# Substitutions in an antibody Fv designed against AlpA

The target was the CP4-57 regulatory protein AlpA, from Pseudomonadota.

Target sequence: MTTQTAPKREVPPIHPSATHASDLQLAARYGVGRATIWRWAQNGRIPQPVKLSPGCTRWRLADLEEWEAAQ

Starting Fv, with each chain numbered sequentially: VH: EVQLVESGGGLVQPGGSLRLSCAASGFTISSYAMTWVRQAPGKGLEWVSYIFAIDGFTYYADSVKGRFTISRDNSKNTLYLQMNSLRAEDTAVYYCARELSYGGYEYLDVWGQGTLVTVSS VL: DIQMTQSPSSLSASVGDRVTITCQASQDIRDFLNWYQQKPGKAPKLLIYDARYLYTGVPSRFSGSGSGTDFTFTISSLQPEDIATYYCQQALRDPLTFGQGTKVEIK

In silico complex, binder last:
């Protein structure tokens, strides 16, 4: 029996008015897993996230857009 | 069938070098993050290194940084671990593994059978 | 580095018993925790990913729960083929780290 890939999680689209994105939304945006987003941030490869409240850490879309433009 | 096969293990003296190979079949290694994990005899699993698919970025455990180099040859669909300045504590079975990043999930879904490296005088 | 501590280090149980293994992270790893099974002489095999999701083809007697720093792995009814060492592994931060393992044996 061959190992199968896990099914994709449903990813809510980034609302046009949104100022922040979740790890799952960024994972979908960049075509990687959620853990990769966190490890990229740890390693300085993408902008640092901000903690909006306990249990709620998000990335500023403005930071990401600035970073993407510089790539 | 998706498969990873390690080779290149053996007996080596302290200070010596070895290069491990991990031949992949059934998938393209440049499309996945690839990882080395080792296990000393009778001990637990220890992550060694990985190489990212997208840009080939590499990262190493502190215990091997500066001595080991992970790389891949996409034309041969093969992952490598160059091990220099080997020490007795590097004695382990070395596994290569594929990290699956799909739908927001990340885990080591395919592992090779392992290759034994023994560092002893 | 994030240290992962499993408890117990080993256990013996009878066929049909419920087996529970815990894994504690030294800092918050959210839900980025995987569980692997390793039978003697074999490579590890993924059972549970992201703390609670059953990997494809894994029997439903295996389950996982938890978030943050405290995680639990359960075998609802131990079978003879479940003799193995079980490892948790965090994926939130480099370096990726494993628990020390829990050896499960049949009485």
């Amino acid at each position: 029996m061959t190992t199968q890939t896990a099914p994709k999680r449903e990813v809510p689209p980034i609302h046009p008015s949104a100022t922040h994105a979740s790890d799952l939304q960024l994972a979908a945006r960049y075509g990687v897993g959620r853990a990769t987003i966190w490890r990229w941030a740890q390693n300085g490869r993408i902008p640092q996230p901000v903690k909006l409240s306990p249990g709620c850490t998000r990335w500023r879309l403005a930071d990401l857009e600035e970073w993407e433009a510089a790539q | 069938e998706v498969q990873l096969v390690e080779s290149g293990g053996g007996l080596v003296q302290p200070g010596g070098s070895l290069r491990l190979s991990c031949a992949a079949s059934g998938f393209t290694i440049s499309s996945y993050a690839m990882t080395w994990v080792r296990q000393a005899p009778g001990k637990g699993l220890e992550w060694v290194s990985y190489i990212f698919a997208i840009d080939g970025f590499t990262y190493y455990a502190d215990s091997v940084k500066g001595r080991f180099t992970i790389s891949r040859d996409n034309s041969k669909n093969t992952l490598y671990l160059q091990m220099n300045s080997l020490r007795a504590e590097d004695t382990a079975v070395y596994y290569c593994a594929r990290e699956l990043s799909y739908g927001g999930y990340e885990y080591l879904d395919v592992w090779g059978q392992g290759t034994l490296v023994t560092v002893s005088s | 580095d994030i240290q992962m501590t499993q408890s117990p280090s080993s256990l013996s149980a009878s066929v049909g018993d419920r087996v529970t293994i815990t894994c504690q992270a030294s800092q918050d790893i959210r839900d980025f925790l995987n569980w692997y099974q390793q039978k003697p002489g074999k490579a590890p095999k993924l059972l549970i990913y992201d703390a609670r999701y059953l990997y494809t083809g894994v029997p439903s007697r295996f389950s996982g729960s938890g978030s943050g720093t405290d995680f639990t792995f359960t075998i609802s009814s131990l079978q003879p083929e479940d003799i193995a060492t079980y490892y948790c592994q965090q994926a939130l931060r480099d370096p990726l780290t494993f628990g020390q393992g829990t050896k499960v044996e049949i009485k």

All structures and binding outcomes here were predicted by computation, and none was measured.

## Candidate 1: light L96->I

Light L96->I, in CDR-L3, was computed to be neutral. Leucine had rested against target R39, whereas isoleucine only grazed it, and heavy E106 lost a hydrogen bond to the target A35 backbone. Neither loss seemed to matter much, and the starting design remained the parent, the best design so far.

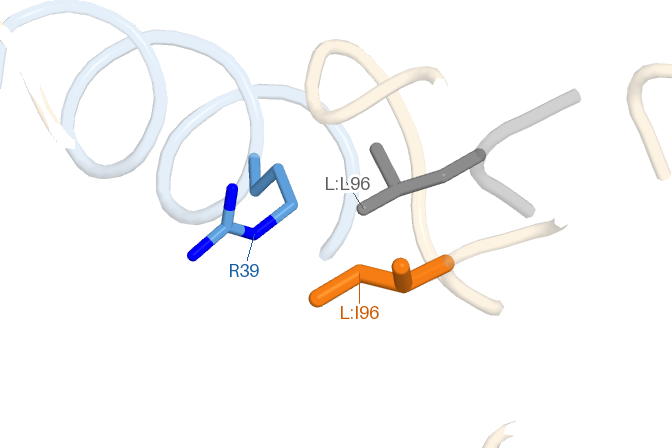
Light L96->I beside target R39, with the old side chain gray, the new one orange and target residues blue. These views use one predicted model apiece and draw its polar contacts as dashes; the description keeps to bonds found in a majority of the models.

## Candidate 2: light Y55->S

The CDR-L2 substitution light Y55->S made little predicted difference and was not kept. Serine gave up most of the tyrosine's contact with target Q4, suggesting that the ring contributed little there.

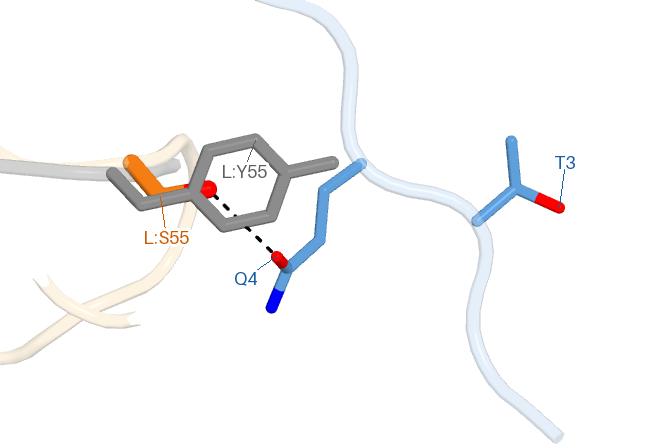
Light Y55->S near target T3 and Q4.

## Candidate 3: light Y49->G

Light Y49->G, in the framework, was also computed to be neutral. Removing the side chain ended its packing against target A6, and heavy E106 again lost its bond to the target A35 backbone. The ring appeared dispensable, but the parent stood.

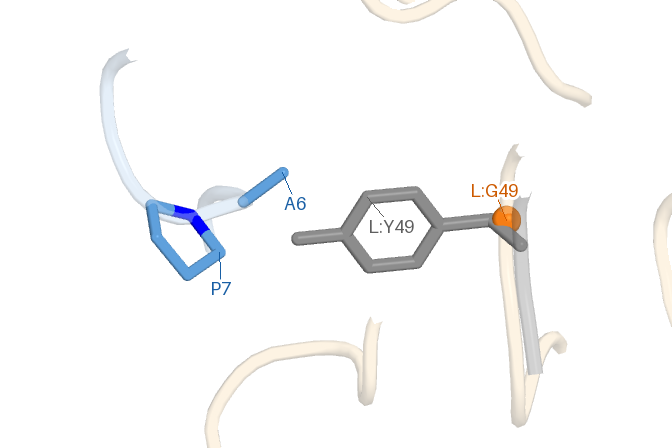
Light Y49->G near target A6 and P7.

## Candidate 4: heavy F52->W and light L96->D

Together, heavy F52->W and light L96->D were computed to be unfavorable and were dropped. In the parent, heavy F52 of CDR-H2 lay against target W40 and R45, and light L96 against target R39. The candidate could not be placed reliably on the target. A larger ring might have crowded the site, or a new carboxylate might have been costly to bury, but the effects could not be separated.

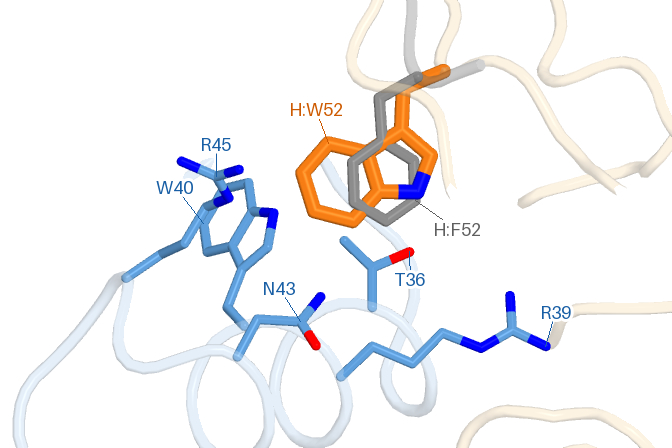
Heavy F52->W with target T36, R39, W40, N43 and R45.

## Candidate 5: heavy D109->L

The prediction for heavy D109->L, in CDR-H3, was essentially unchanged. Neither residue made a lasting contact with the target. Heavy F57 gained packing against target N43 without evident benefit, and the substitution was left behind.

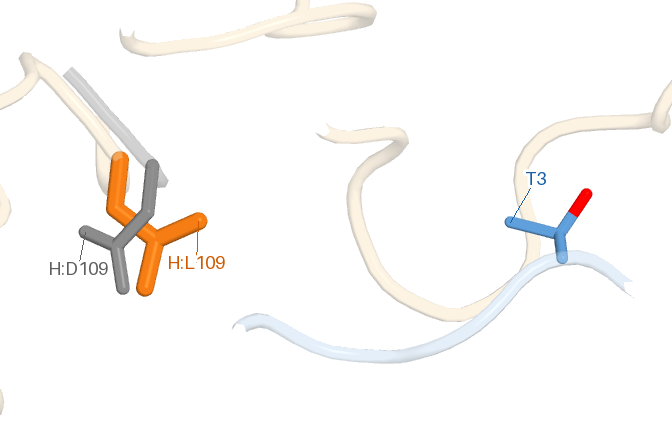
Heavy D109->L with target T3.

## Candidate 6: light R30->L and light T56->S

Pairing light R30->L with light T56->S was computed to be neutral, so neither was retained. Leucine in CDR-L1 leaned on target W38 as arginine had, which suggested that this contact needed a hydrocarbon surface more than a charge. In CDR-L2, serine lost the threonine's faint contact with target Q4 and T5.

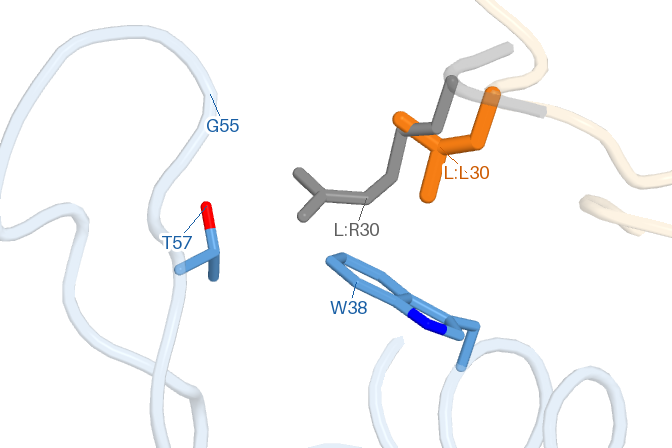
Light R30->L with target W38, G55 and T57.

## Candidate 7: heavy F52->N

Heavy F52->N was computed to be unfavorable and was discarded. No dependable binding mode emerged to compare with the phenylalanine's packing on target W40 and R45. A small polar amide would plausibly be a poor replacement for a ring that covered tryptophan and arginine side chains.

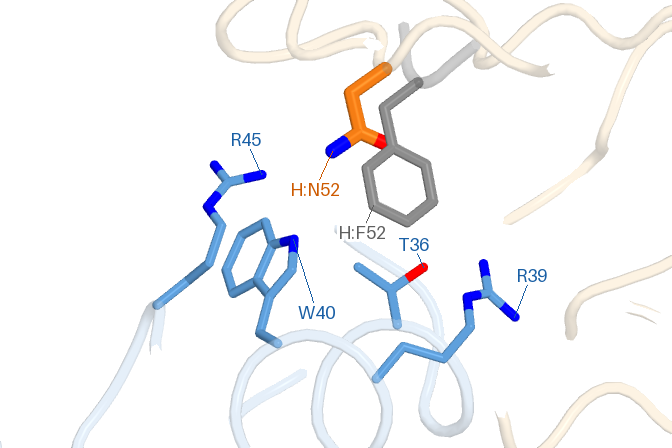
Heavy F52->N with target T36, R39, W40 and R45.

## Candidate 8: heavy G103->Y

Heavy G103->Y, in CDR-H3, was computed to be favorable and gave a new parent. Glycine had scarcely reached target R9, but tyrosine packed against both target K8 and R9. Aromatic rings can lie along the long side chains of lysine and arginine, and this added surface probably explained the gain. Light D94 also gained packing on target N43, while heavy E106 lost its bond to the target A35 backbone.

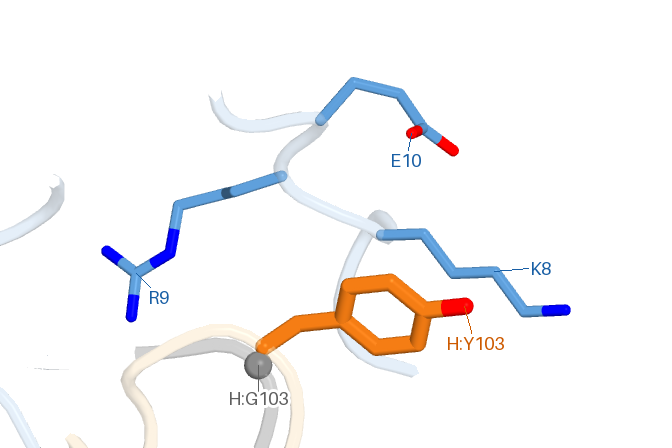
Heavy G103->Y beside target K8, R9 and E10.

## Candidate 9: light L92->Y

The CDR-L3 substitution light L92->Y was computed to be favorable as well, and was carried forward. Tyrosine preserved the leucine's contact with target W38 and extended to Q42, apparently covering more of that helix. Elsewhere, heavy Y102 gained packing and a hydrogen bond with target K8. These gains seemed to outweigh the loss of light D50's salt bridge to target R9 and of packing by heavy Y105 on R9 and heavy E106 on T36.

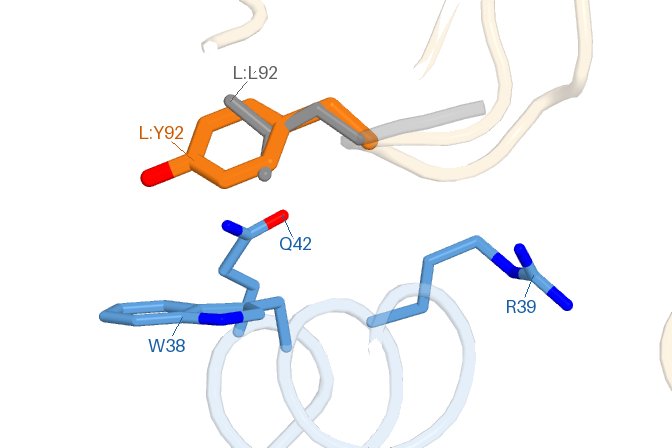
Light L92->Y beside target W38, R39 and Q42.

## Candidate 10: light D94->F

Light D94->F, also in CDR-L3, was computed to be strongly unfavorable and was rejected. Aspartate had formed a salt bridge with target R39 and a hydrogen bond with N43. Phenylalanine still packed on R39 and bonded to target Q42 through its backbone, but its ring could replace neither polar interaction. Heavy Y102 also lost hold of target K8. Packing alone was evidently insufficient here.

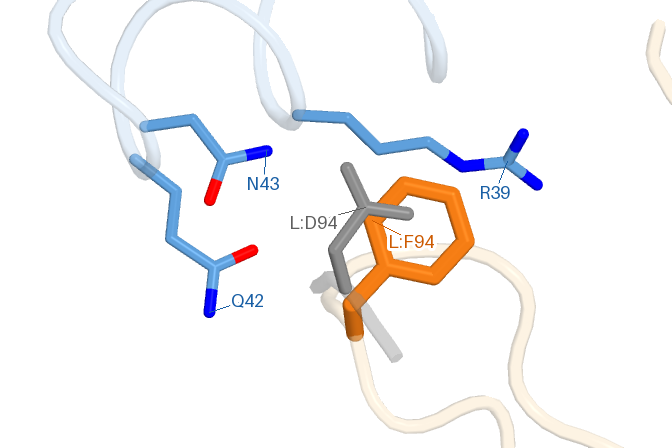
Light D94->F beside target R39, Q42 and N43.

## Candidate 11: light D50->F

For light D50->F, in CDR-L2, the computed outcome was strongly unfavorable, and the parent was retained. The salt bridge to target R34 gave way to a glancing contact, and CDR-H3 lost interactions with target P7, R9 and V32. The aspartate probably both balanced the arginine's charge and helped seat the neighboring loop.

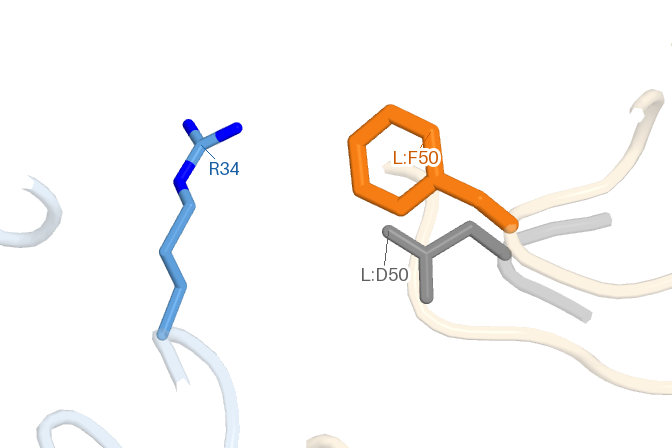
Light D50->F beside target R34.

## Candidate 12: heavy G104->S

Heavy G104->S was computed to be highly unfavorable and was not adopted. This CDR-H3 glycine had made a backbone-to-backbone hydrogen bond with target R34, whereas serine merely brushed target L24 and R34. The binding mode shifted: heavy Y102 and Y103 left target K8, and Y103 met target V11 and A28. The close backbone approach may have required glycine's small size or conformational freedom.

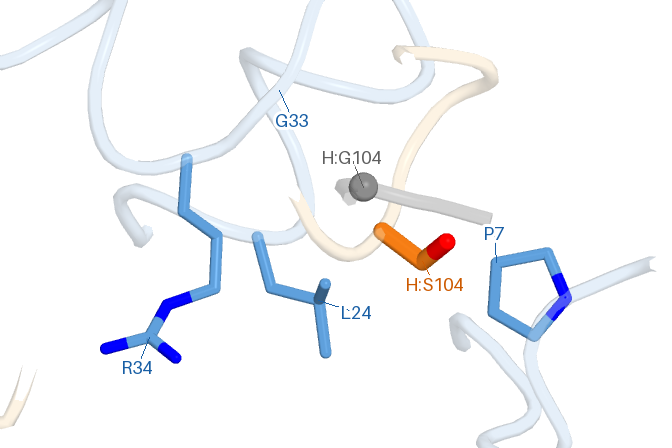
Heavy G104->S with target P7, L24, G33 and R34.

## Candidate 13: heavy Y102->D

Heavy Y102->D, in CDR-H3, was computed to be unfavorable and was set aside. Tyrosine had packed against target K8 and hydrogen-bonded to it, but aspartate made no persistent target contact. Renewed contacts from heavy Y105 and light D50 to target R9 did not compensate. The shorter side chain may have lacked the reach to exploit the lysine's opposite charge.

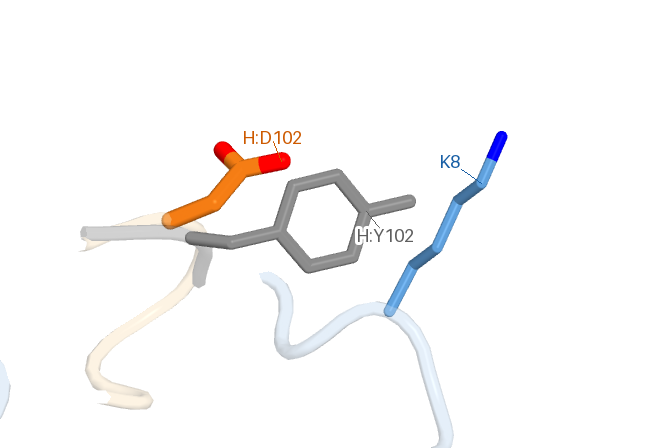
Heavy Y102->D near target K8.

## Candidate 14: heavy Y103->S and light Y92->V

The combination of heavy Y103->S and light Y92->V was computed to be unfavorable, so both tyrosines stayed. Serine lost the packing on target K8 and only skimmed R9 and L24, while valine kept target W38 but no longer reached Q42. The cost could not be apportioned, although it agreed with the earlier gain from each tyrosine alone.

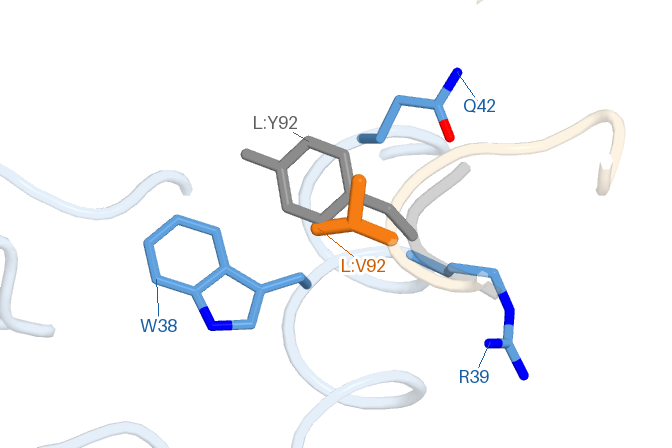
Light Y92->V beside target W38, R39 and Q42.

## Candidate 15: heavy A33->S and light Y49->L

Heavy A33->S with light Y49->L was computed to be favorable, and both entered the parent. The contacts at these positions did not explain why: heavy position 33, in CDR-H1, stayed clear of the target, and leucine packed on target A6 as tyrosine had. Elsewhere, heavy Y105 gained packing on target P7 and R9, and light D50 recovered its salt bridge to R9. Heavy Y102 lost its hydrogen bond to target K8, and heavy E106 lost contacts with target G33 and A35. An indirect adjustment of the loops was possible, but neither substitution could be credited alone.

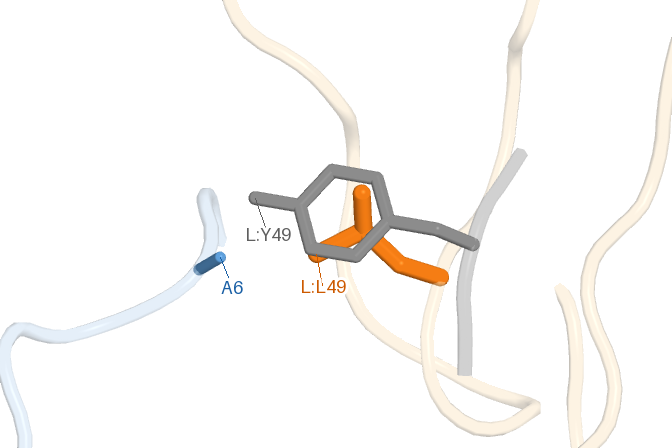
Light Y49->L beside target A6.

## Candidate 16: heavy E106->G and light L54->I

Heavy E106->G with light L54->I was computed to be strongly unfavorable, and both were rejected. The CDR-H3 glutamate had hydrogen-bonded to target T36 and formed a salt bridge with R39, whereas glycine only grazed target G33. In CDR-L2, isoleucine kept the backbone bond to target Q4, lost that to A6 and packed on T3. Heavy Y59 also lost its bond to target N43, and light R30 came near the like charge of target R34. Losing the glutamate was the likelier cause, though it was not tested alone.

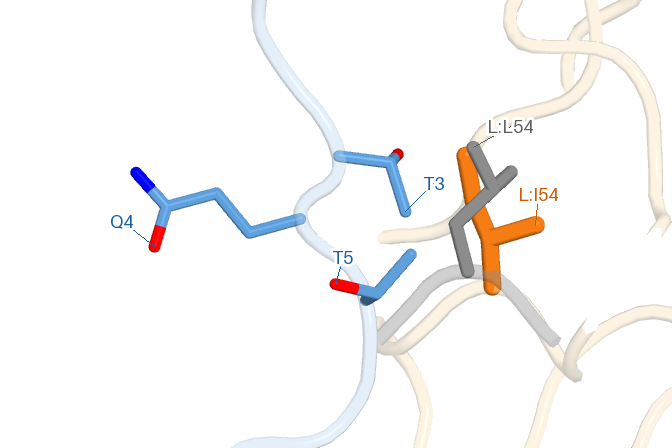
Light L54->I with target T3, Q4 and T5.

## The resulting design

Candidate 15 was the best overall, carrying heavy A33->S, heavy G103->Y, light Y49->L and light L92->Y. It was predicted to be far more favorable than the starting design, with moderate confidence in the modelled interface.

Final sequence: VH: EVQLVESGGGLVQPGGSLRLSCAASGFTISSYSMTWVRQAPGKGLEWVSYIFAIDGFTYYADSVKGRFTISRDNSKNTLYLQMNSLRAEDTAVYYCARELSYYGYEYLDVWGQGTLVTVSS VL: DIQMTQSPSSLSASVGDRVTITCQASQDIRDFLNWYQQKPGKAPKLLILDARYLYTGVPSRFSGSGSGTDFTFTISSLQPEDIATYYCQQAYRDPLTFGQGTKVEIK

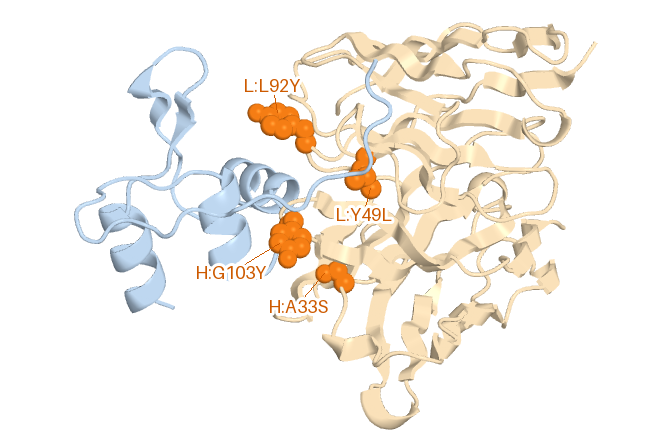
The final complex, with the target pale blue, the binder pale orange and side chains differing from the start as orange spheres.

## What AlpA asked of a binder

The predictions favored acidic side chains facing the target's arginines: light D50 at R34 and R9, light D94 at R39 and, less certainly, heavy E106 at R39 and T36. They also favored glycine at heavy 104, where the binder's backbone met that of target R34.

Around these polar contacts, aromatic rings were preferred: heavy F52 against target W40, heavy Y103 along target K8 and R9, and light Y92 across target W38 and Q42. Tyrosine also fared better than aspartate at heavy 102. Light positions 30, 49, 55 and 56 and heavy 109 appeared tolerant of the changes tried.

The predictions argued against trading salt-bridging aspartates for rings, adding a side chain at heavy 104, or replacing the aromatic residues at heavy 52 and 102 with small polar ones. Added bulk was computed to help where it extended packing without displacing a charged partner.